# Refining a nanobody against a bacterial peptidyl-prolyl cis-trans isomerase

Target, a bacterial peptidyl-prolyl cis-trans isomerase: MAAAPTTEKLPSGVIVEHVTQGTGAQPAADDVVKVNYRGTLPNGTEFDSSAKHGGPATFPLNRVIPCWTQGVQKMKVGGKAKLTCPAATAYGERGVGPIPPNTDLTFEVELVGIVK

Starting nanobody, numbered sequentially along the chain: EVQLVESGGGLVQPGGSLRLSCAASGFPFGGYDMSWVRQAPGKGLEWVSYINNGGTMINYADSVKGRFTISRDNSKNTLYLQMNSLRAEDTASYYCARLDFIIPSAIVWGQGTLVTVSS

Backbone model:
């Protein structure tokens, strides 16, 4: 049986809850990562997902929202984590689309690989 | 080349109607959420409306609820804004935006179309 998930709270308030520990490489801030993900509002409404875009997506970690820059670096390839993103590490006071101002976000992230 | 080109703006009297279009090219339009955003002369940007990729989730700013209707036709790669009961305060340049929730700098903006509501 799997052990209880390991949870890390970062100085920014980002929470990384490791659902499955990866065994592969750990990305750095200047890496491009390949992920499956699902983003949800506090009420559980999905606002974005990799499935919506046809499968795993690639992102340069130095250009994503700060929550992802910080949180995905705590993962290893093959891992799955739940990221809790304080609004300040996401879209802050302005919001975007269906995301209201000052809204904390949740992302379920699977780190599929690192693209160099 | 990713492009968004708005059209349908013009001069209209208060109480009138206009339909804006945003023609998209260079990307798989049906995979992206879209918004309309406006900028009145000398003012900042104001979010107007949002529609998800499938057209099943739609939101409006309070200032336009009941008067504006966002829609999309994914087979034509086109976003629409039907504007009814126009008021002087609706005067602005209207922009469509292709949203990106993960990379803020990847949001794509059109060049805008001017709507003037005046007697």
């Amino acid at each position: 049986m799997a052990a209880a998930p390991t949870t890390e709270k970062l100085p920014s308030g980002v929470i990384v809850e490791h659902v499955t520990q990866g065994t592969g490489a750990q990305p750095a801030a200047d890496d491009v990562v390949k992920v499956n993900y699902r983003g949800t509002l506090p009420n559980g409404t999905e606002f974005d997902s990799s499935a919506k875009h046809g499968g795993p997506a690639t992102f340069p970690l130095n250009r994503v929202i700060p929550c992802w820059t910080q949180g995905v670096q705590k993962m290893k390839v093959g891992g799955k984590a739940k990221l809790t993103c304080p609004a300040a590490t996401a879209y802050g006071e302005r919001g975007v689309g269906p995301i209201p101002p000052n809204t904390d976000l949740t992302f379920e992230v699977e780190l599929v690989g690192i693209v160099k | 080349e990713v492009q968004l080109v708005e059209s349908g703006g013009g001069l209209v009297q208060p109480g009138g109607s206009l339909r804006l279009s945003c023609a998209a090219s260079g990307f798989p339009f049906g995979g992206y959420d879209m918004s309309w955003v406006r900028q009145a002369p000398g003012k900042g940007l104001e979010w107007v409306s949002y529609i998800n990729n499938g057209g099943t989730m739609i939101n409006y700013a309070d200032s336009v609820k009941g008067r504006f209707t966002i829609s999309r036709d994914n087979s034509k790669n086109t976003l629409y804004l039907q504007m009814n009961s126009l008021r002087a305060e609706d005067t602005a340049s209207y922009y469509c935006a292709r949203l990106d929730f993960i990379i803020p700098s990847a949001i794509v903006w059109g060049q805008g179309t001017l709507v003037t509501v005046s007697s």

All structures here are computer models, and every effect on binding is predicted from them rather than measured.

## 1. Y50L + F101P

With Y50L + F101P in the nanobody, the modelled interaction gets much weaker. In the starting design, Tyr50 of CDR2 lies against the target's Gly97 and Pro98, while Phe101 of CDR3 nestles among the target's Phe47, Asp48, Val96, Pro98 and Ile99. The candidate cannot be placed reliably, so its contacts are unknown. Both mutations remove an aromatic ring from a largely nonpolar surface, and proline also restricts the backbone.

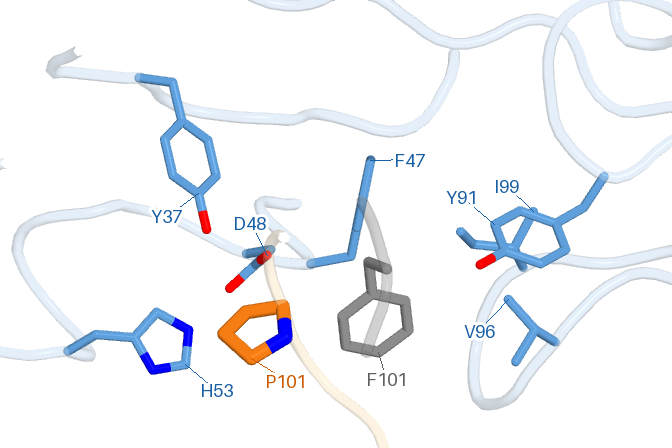
F101P laid onto the earlier design's pose near the target's Phe47, Val96 and Ile99, with the old side chain gray, the new one orange and target residues blue. Here and below, any dashes link polar atoms that lie close in one sampled model; the text counts only contacts that most of the models share.

## 2. D33F + P104V

D33F + P104V leaves the predicted interaction far weaker than at the start. Asp33 in CDR1 forms a salt bridge with the target's Lys52, and Pro104 in CDR3 rests on the target's Ile65. No dependable pose emerges for the candidate. Phenylalanine cannot pair with a charge, and valine lacks the ring that may hold CDR3 in shape, so either could be responsible.

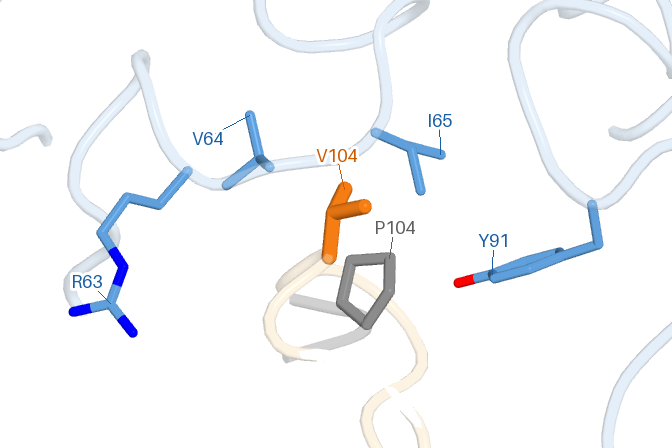
P104V beside the target's Arg63, Val64 and Ile65.

## 3. D33A + I107W

The modelled interaction weakens with D33A + I107W. Alanine gives up the salt bridge to the target's Lys52, while tryptophan adds bulk at a CDR3 position that has no consistent target contact. The pose is again uncertain. Losing the charge pair is a plausible cause, though the tryptophan could also disturb the loop.

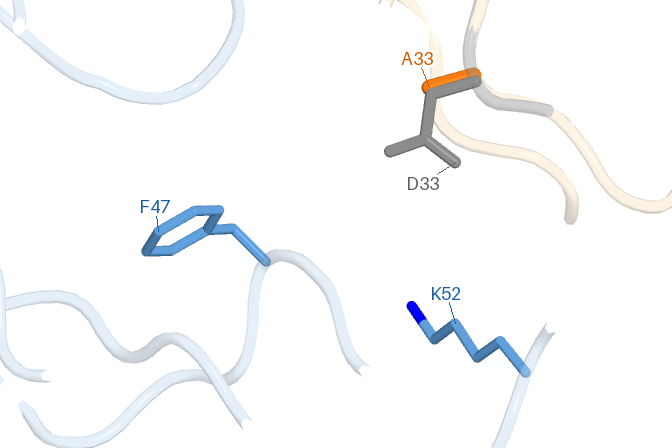
D33A near the target's Phe47 and Lys52.

## 4. G31R + S105E

G31R + S105E makes the modelled interaction stronger. Gly31 in CDR1 offers only a backbone hydrogen bond to the target's His53. Arginine keeps it, leans against the histidine and also hydrogen-bonds to that residue's backbone. In CDR3, Ser105's hydrogen bond to the target's Arg63 becomes a salt bridge from glutamate, which suits that positive side chain. Either may supply the gain, and both carry forward in the new running best.

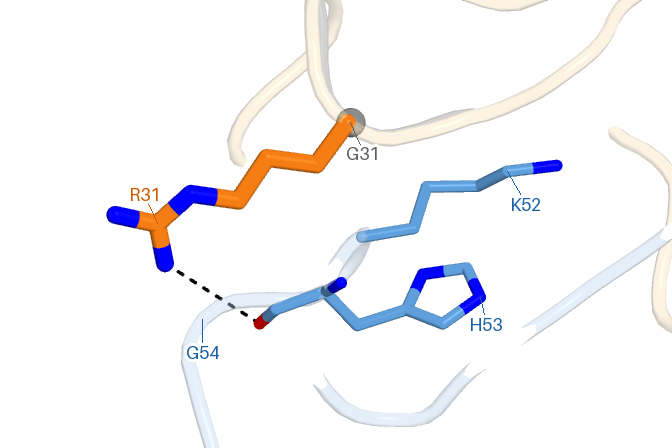
G31R next to the target's Lys52, His53 and Gly54.

## 5. M57Q + D100S + I103Q

Combining M57Q + D100S + I103Q strengthens the modelled interaction over the running best. Met57 in CDR2 lies against the target's Pro98, whereas glutamine only grazes the target's Thr45. In CDR3, Ser100 loses the backbone hydrogen bond that Asp100 makes to the target's Tyr91. Gln103 keeps isoleucine's contact with the target's Phe59 but touches Pro60 in place of Arg63.

These contacts do not readily explain the gain. Removing a negative charge near a nonpolar surface might help, but no mutation is tested alone. All three join the running best.

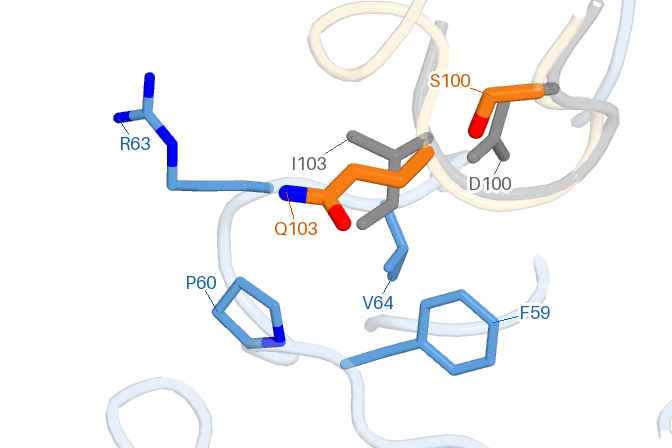
I103Q and D100S, with the target's Phe59, Pro60, Arg63 and Val64.

## 6. D33E + Y50W

D33E + Y50W sharply weakens the modelled interaction. Glu33 still pairs with the target's Lys52, but its longer side chain brings negative charge close to the target's Asp48, where repulsion is likely. Trp50 keeps tyrosine's contact with the target's Pro98 and loses the one with Gly97. Even mutations that preserve charge or aromatic character can spoil a fit.

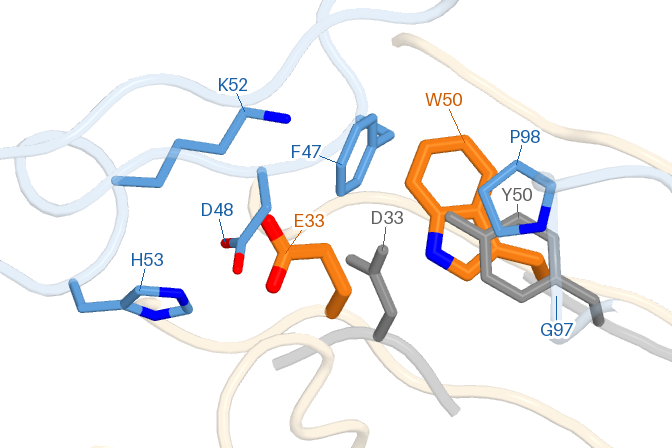
D33E and Y50W, with the target's Asp48, Lys52, Gly97 and Pro98.

## 7. Y32R + D33S

For Y32R + D33S, the predicted interaction is much weaker. Arg32 touches the target's His53, as tyrosine does, but Ser33 has no lasting contact and the salt bridge to Lys52 disappears. The binder's Arg31 also lets go of His53, and its Asn53 leaves Lys52. A new contact between the binder's Asn59 and the target's Pro98 does not compensate. This suggests that CDR1 holds on as a unit, perhaps anchored by Asp33.

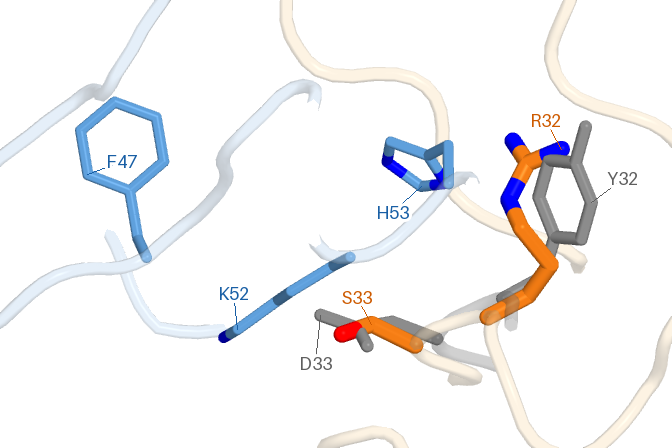
D33S and Y32R near the target's Phe47, Lys52 and His53.

## 8. Y50D + N53S + F101L

Y50D + N53S + F101L brings a large drop in the modelled interaction. The candidate has no trustworthy pose, so only the old contacts can guide us. Aspartate puts a charge where Tyr50 covers the target's Gly97 and Pro98, and serine shortens Asn53 of CDR2, which rests against the target's Lys52. Leucine remains hydrophobic but may fill the space between the target's Phe47 and Ile99 less well than the ring of Phe101.

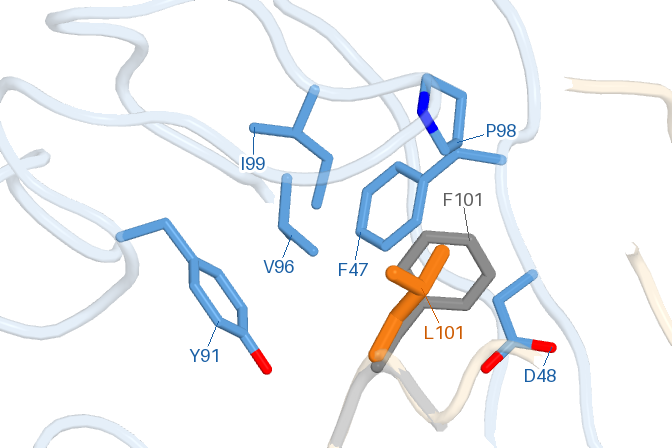
F101L among the target's Phe47, Tyr91, Val96, Pro98 and Ile99.

## 9. N53W + Q57L + I102R

The modelled interaction falls steeply with N53W + Q57L + I102R. Ile102 of CDR3 occupies a pocket formed by the target's Tyr37, Phe59, Val64, Trp68 and Phe107, and makes a backbone-to-backbone hydrogen bond with Ile65. Burying arginine's charge among these hydrophobic residues is probably costly. Trp53 might also crowd the target's Lys52, while Leu57 replaces a residue that is hardly in contact. Without a reliable pose, these remain inferences.

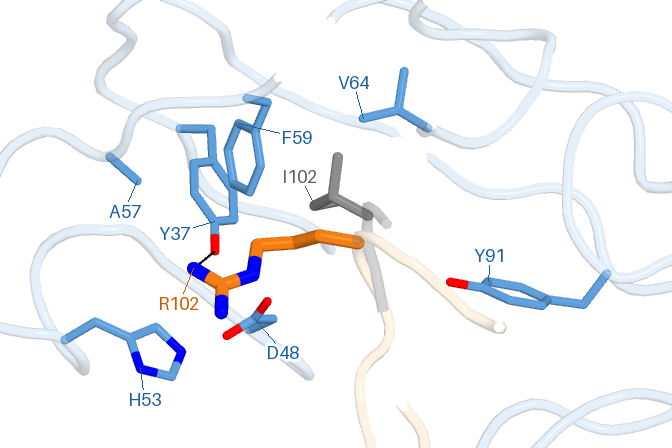
I102R with the target's Tyr37, Phe59, Val64 and Tyr91.

## 10. R31G + Q103I

R31G + Q103I restores two starting residues, and the modelled interaction becomes much weaker. Gly31 only brushes the target's Lys52 and His53, without the hydrogen bond, and the neighboring Tyr32 loses His53 too. Ile103 touches the target's Phe59 and Arg63 instead of Phe59 and Pro60. The result supports keeping Arg31 and Gln103 as a pair, without dividing the credit.

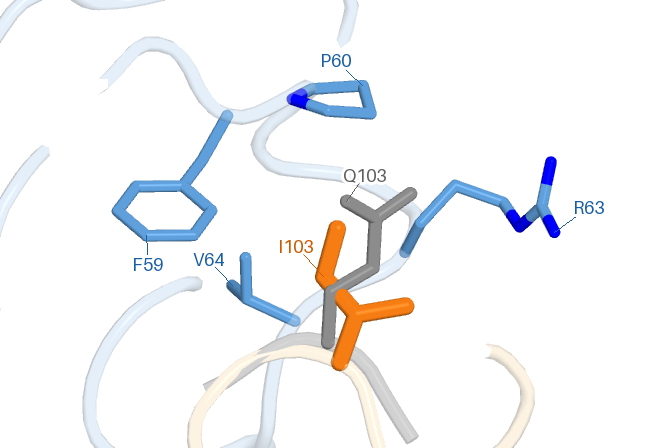
Q103I beside the target's Phe59, Pro60, Arg63 and Val64.

## 11. G30A + R31G

G30A + R31G yields a weaker modelled interaction. Position 30 in CDR1 stays clear of the target with either residue. Gly31 retains the backbone hydrogen bond to the target's His53 this time, but has no side chain to lay against it. That points to a contribution from arginine's side chain, although Ala30 could also alter the loop.

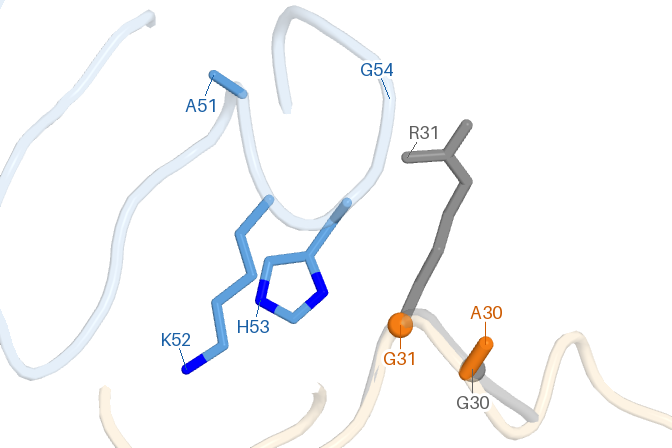
R31G and G30A near the target's Ala51, Lys52, His53 and Gly54.

## 12. Y50E + Q103P + P104A

With Y50E + Q103P + P104A, the predicted interaction is far weaker. Glutamate replaces the ring lying on the target's Gly97 and Pro98 with a charge. The other two mutations move proline one place earlier in CDR3, which may reshape the stretch that meets the target's Phe59, Pro60 and Ile65. The model settles on no clear pose, leaving the cause open.

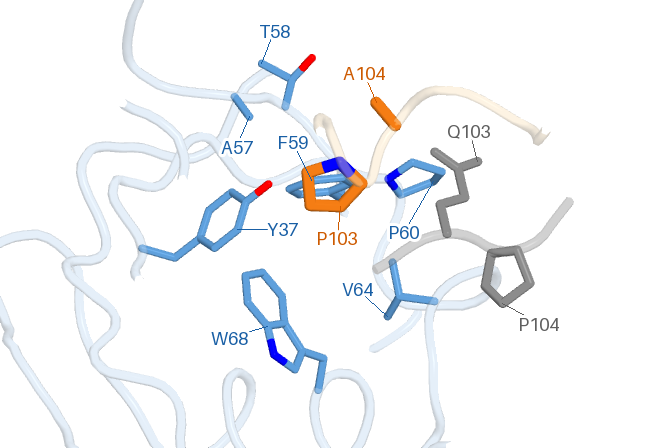
Q103P and P104A laid onto the earlier design's pose, with the target's Phe59, Pro60, Val64 and Trp68.

## 13. N59W + Q103Y

N59W + Q103Y weakens the modelled interaction. Asn59 in CDR2 skims the target's Pro98, and tryptophan merely skims Gly97 instead. Tyr103 keeps glutamine's contacts with the target's Phe59 and Pro60 and adds Arg63. The contacts do not account for the decline, and touching more of the target is no guarantee of improvement.

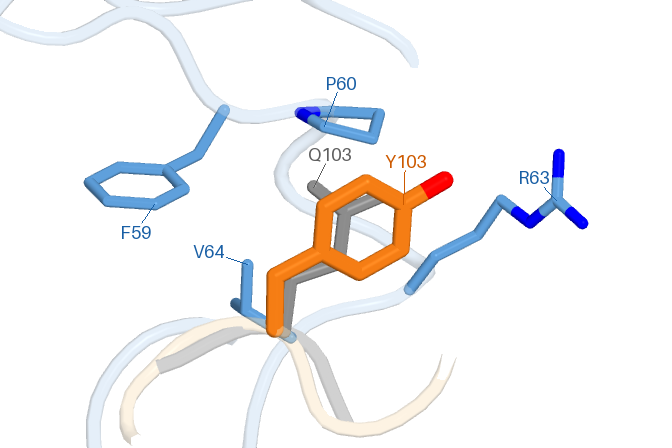
Q103Y against the target's Phe59, Pro60 and Arg63.

## 14. R31Q + Q103D + E105D

The modelled interaction also gets weaker with R31Q + Q103D + E105D. Gln31 preserves arginine's backbone hydrogen bond and contact with the target's His53. Asp103 leaves the target's Phe59 and Pro60 to form a salt bridge with Arg63, while Asp105 loses its own hold on that arginine. The charge pair has simply moved, and the surrendered Phe59 and Pro60 contacts may explain the cost.

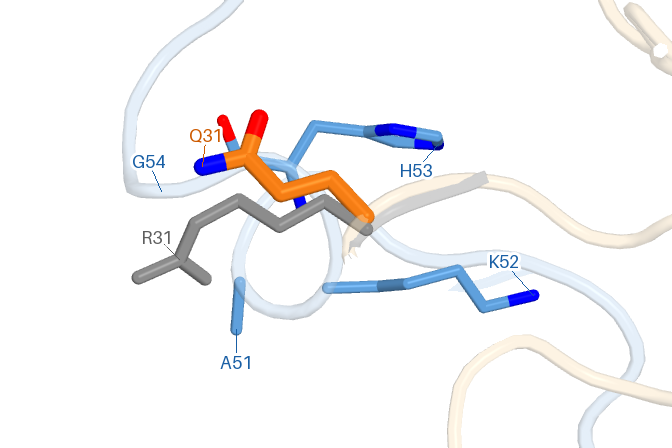
R31Q next to the target's Lys52, His53 and Gly54.

## 15. Q57N + I102L

Q57N + I102L lowers the predicted strength of the interaction. Position 57 stays peripheral, trading a faint contact with the target's Thr45 for one with Pro98. Leu102 remains in the pocket and keeps the backbone hydrogen bond, but touches the target's Ile65 in place of Val64. The adjacent Gln103 loses the target's Pro60. Leucine branches farther from the backbone than isoleucine, which may seat the loop differently.

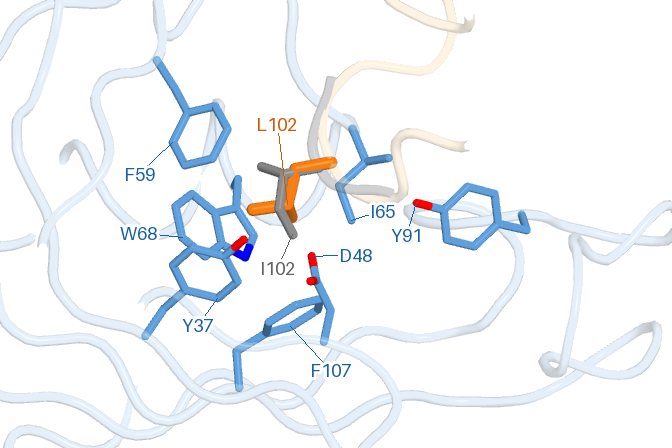
I102L among the target's Tyr37, Phe59, Ile65, Trp68 and Phe107.

## 16. Y50S + N53Q

Y50S + N53Q gives a weaker modelled interaction. Ser50 still reaches the target's Gly97 but not Pro98, while Gln53 maintains asparagine's contact with the target's Lys52. The binder's Ser100 gains a backbone hydrogen bond to the target's Tyr91. Aromatic rings pair well with proline, so losing the tyrosine is the likelier cause.

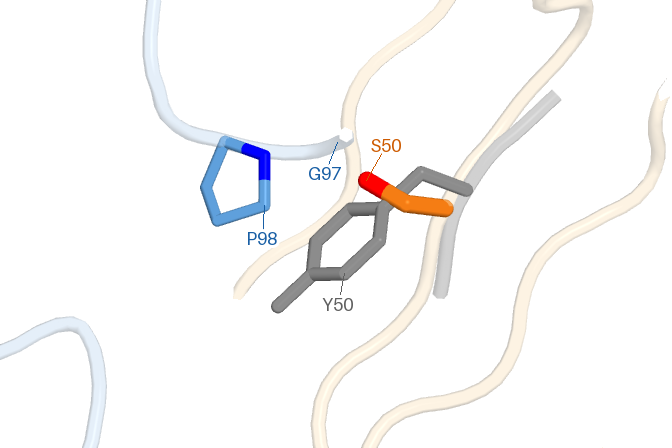
Y50S facing the target's Gly97 and Pro98.

## 17. G54S + I107T

G54S + I107T makes the modelled interaction stronger. Neither position 54 in CDR2 nor position 107 in CDR3 touches the target consistently, before or after. The one new contact is elsewhere, as the binder's Glu105 now lies against the target's Arg63 in addition to forming their salt bridge. The benefit may be indirect, through loop shape, but the contacts cannot establish that. Both mutations enter the running best.

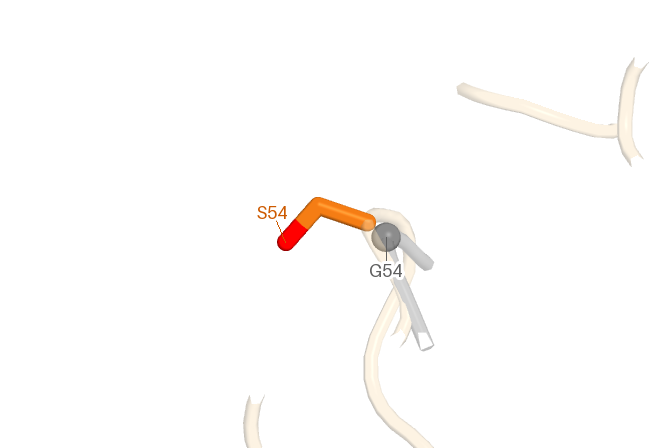
G54S, with no target residue close enough to be drawn.

## 18. L99I + P104Y

After L99I + P104Y, the modelled interaction is weaker. Leu99 in CDR3 lightly touches the target's Val96 and Gly97, and isoleucine retains only Val96. Tyr104 gives up proline's contact with the target's Ile65 and just grazes Arg94. Proline probably suits this position by being both compact and rigid.

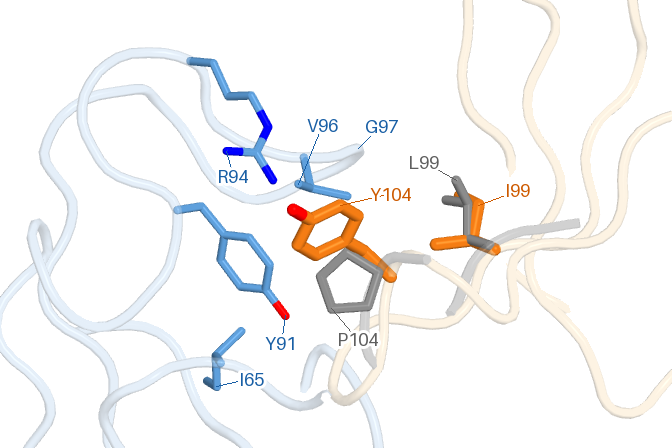
P104Y and L99I, with the target's Ile65, Arg94, Val96 and Gly97.

## 19. I102V + E105D

I102V + E105D leaves the modelled interaction essentially unchanged. Valine branches like isoleucine and keeps the backbone hydrogen bond and the pocket contacts, except for the target's Phe107. Asp105 retains the salt bridge to the target's Arg63 but no longer lies against it, a contact that the binder's Gln103 picks up. Unlike in candidate 14, there is no Asp103 to compete for that charge. The shorter pair appears tolerated, but the running best stays as it is.

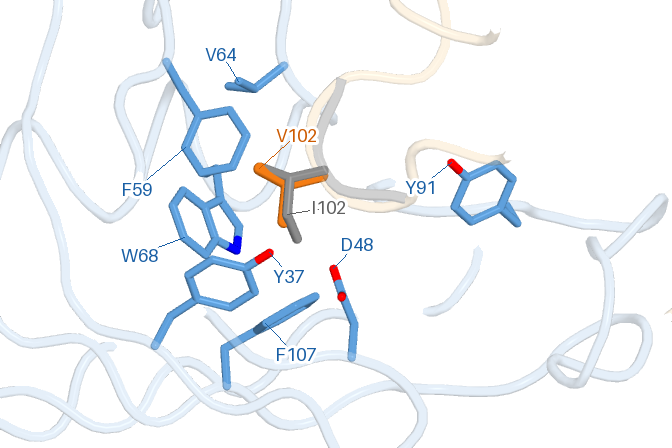
I102V among the target's Tyr37, Phe59, Val64, Trp68 and Phe107.

## The best design and what the target favors

Candidate 17 is the best overall, carrying G31R + G54S + M57Q + D100S + I103Q + S105E + I107T. Its modelled interaction is much stronger than the starting design's, and its interface is predicted with confidence.

Final nanobody: EVQLVESGGGLVQPGGSLRLSCAASGFPFGRYDMSWVRQAPGKGLEWVSYINNSGTQINYADSVKGRFTISRDNSKNTLYLQMNSLRAEDTASYYCARLSFIQPEATVWGQGTLVTVSS

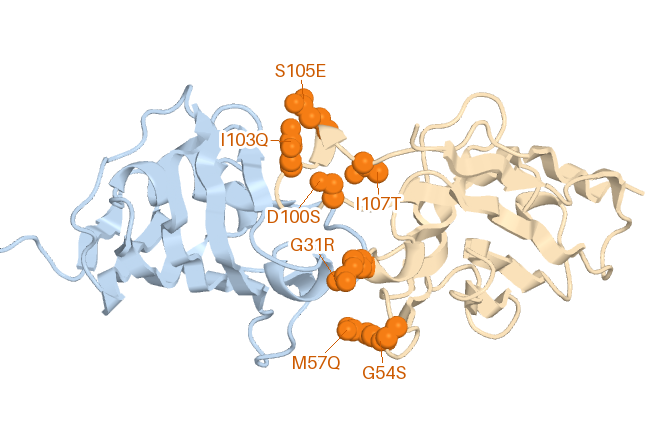
The final complex, with the target pale blue, the binder pale orange and side chains that differ from the start as orange spheres.

The predictions favor a hydrophobic core in CDR3. Phe101 sets an aromatic ring among the target's Phe47, Val96, Pro98 and Ile99, with a backbone hydrogen bond to Tyr91. Position 102 suits a beta-branched residue, isoleucine or apparently valine, in the pocket around the target's Trp68. Gln103 covers the target's Phe59 and Pro60, Pro104 meets its Ile65, and Tyr50 of CDR2 adds a ring against its Gly97 and Pro98.

Around that core, the models prefer well-placed polar partners. These are the short, acidic Asp33 and the neutral Asn53 for the target's Lys52, Arg31 and Tyr32 for its His53, and an acid at position 105 for its Arg63.

Since every candidate combines mutations, the warnings are inferences. The predictions argue against a charge in the hydrophobic pocket or at position 50, against removing or lengthening Asp33, and against replacing Tyr50, Phe101 or Pro104. Extra bulk is no shortcut either, as every candidate that introduces tryptophan has a weaker modelled interaction.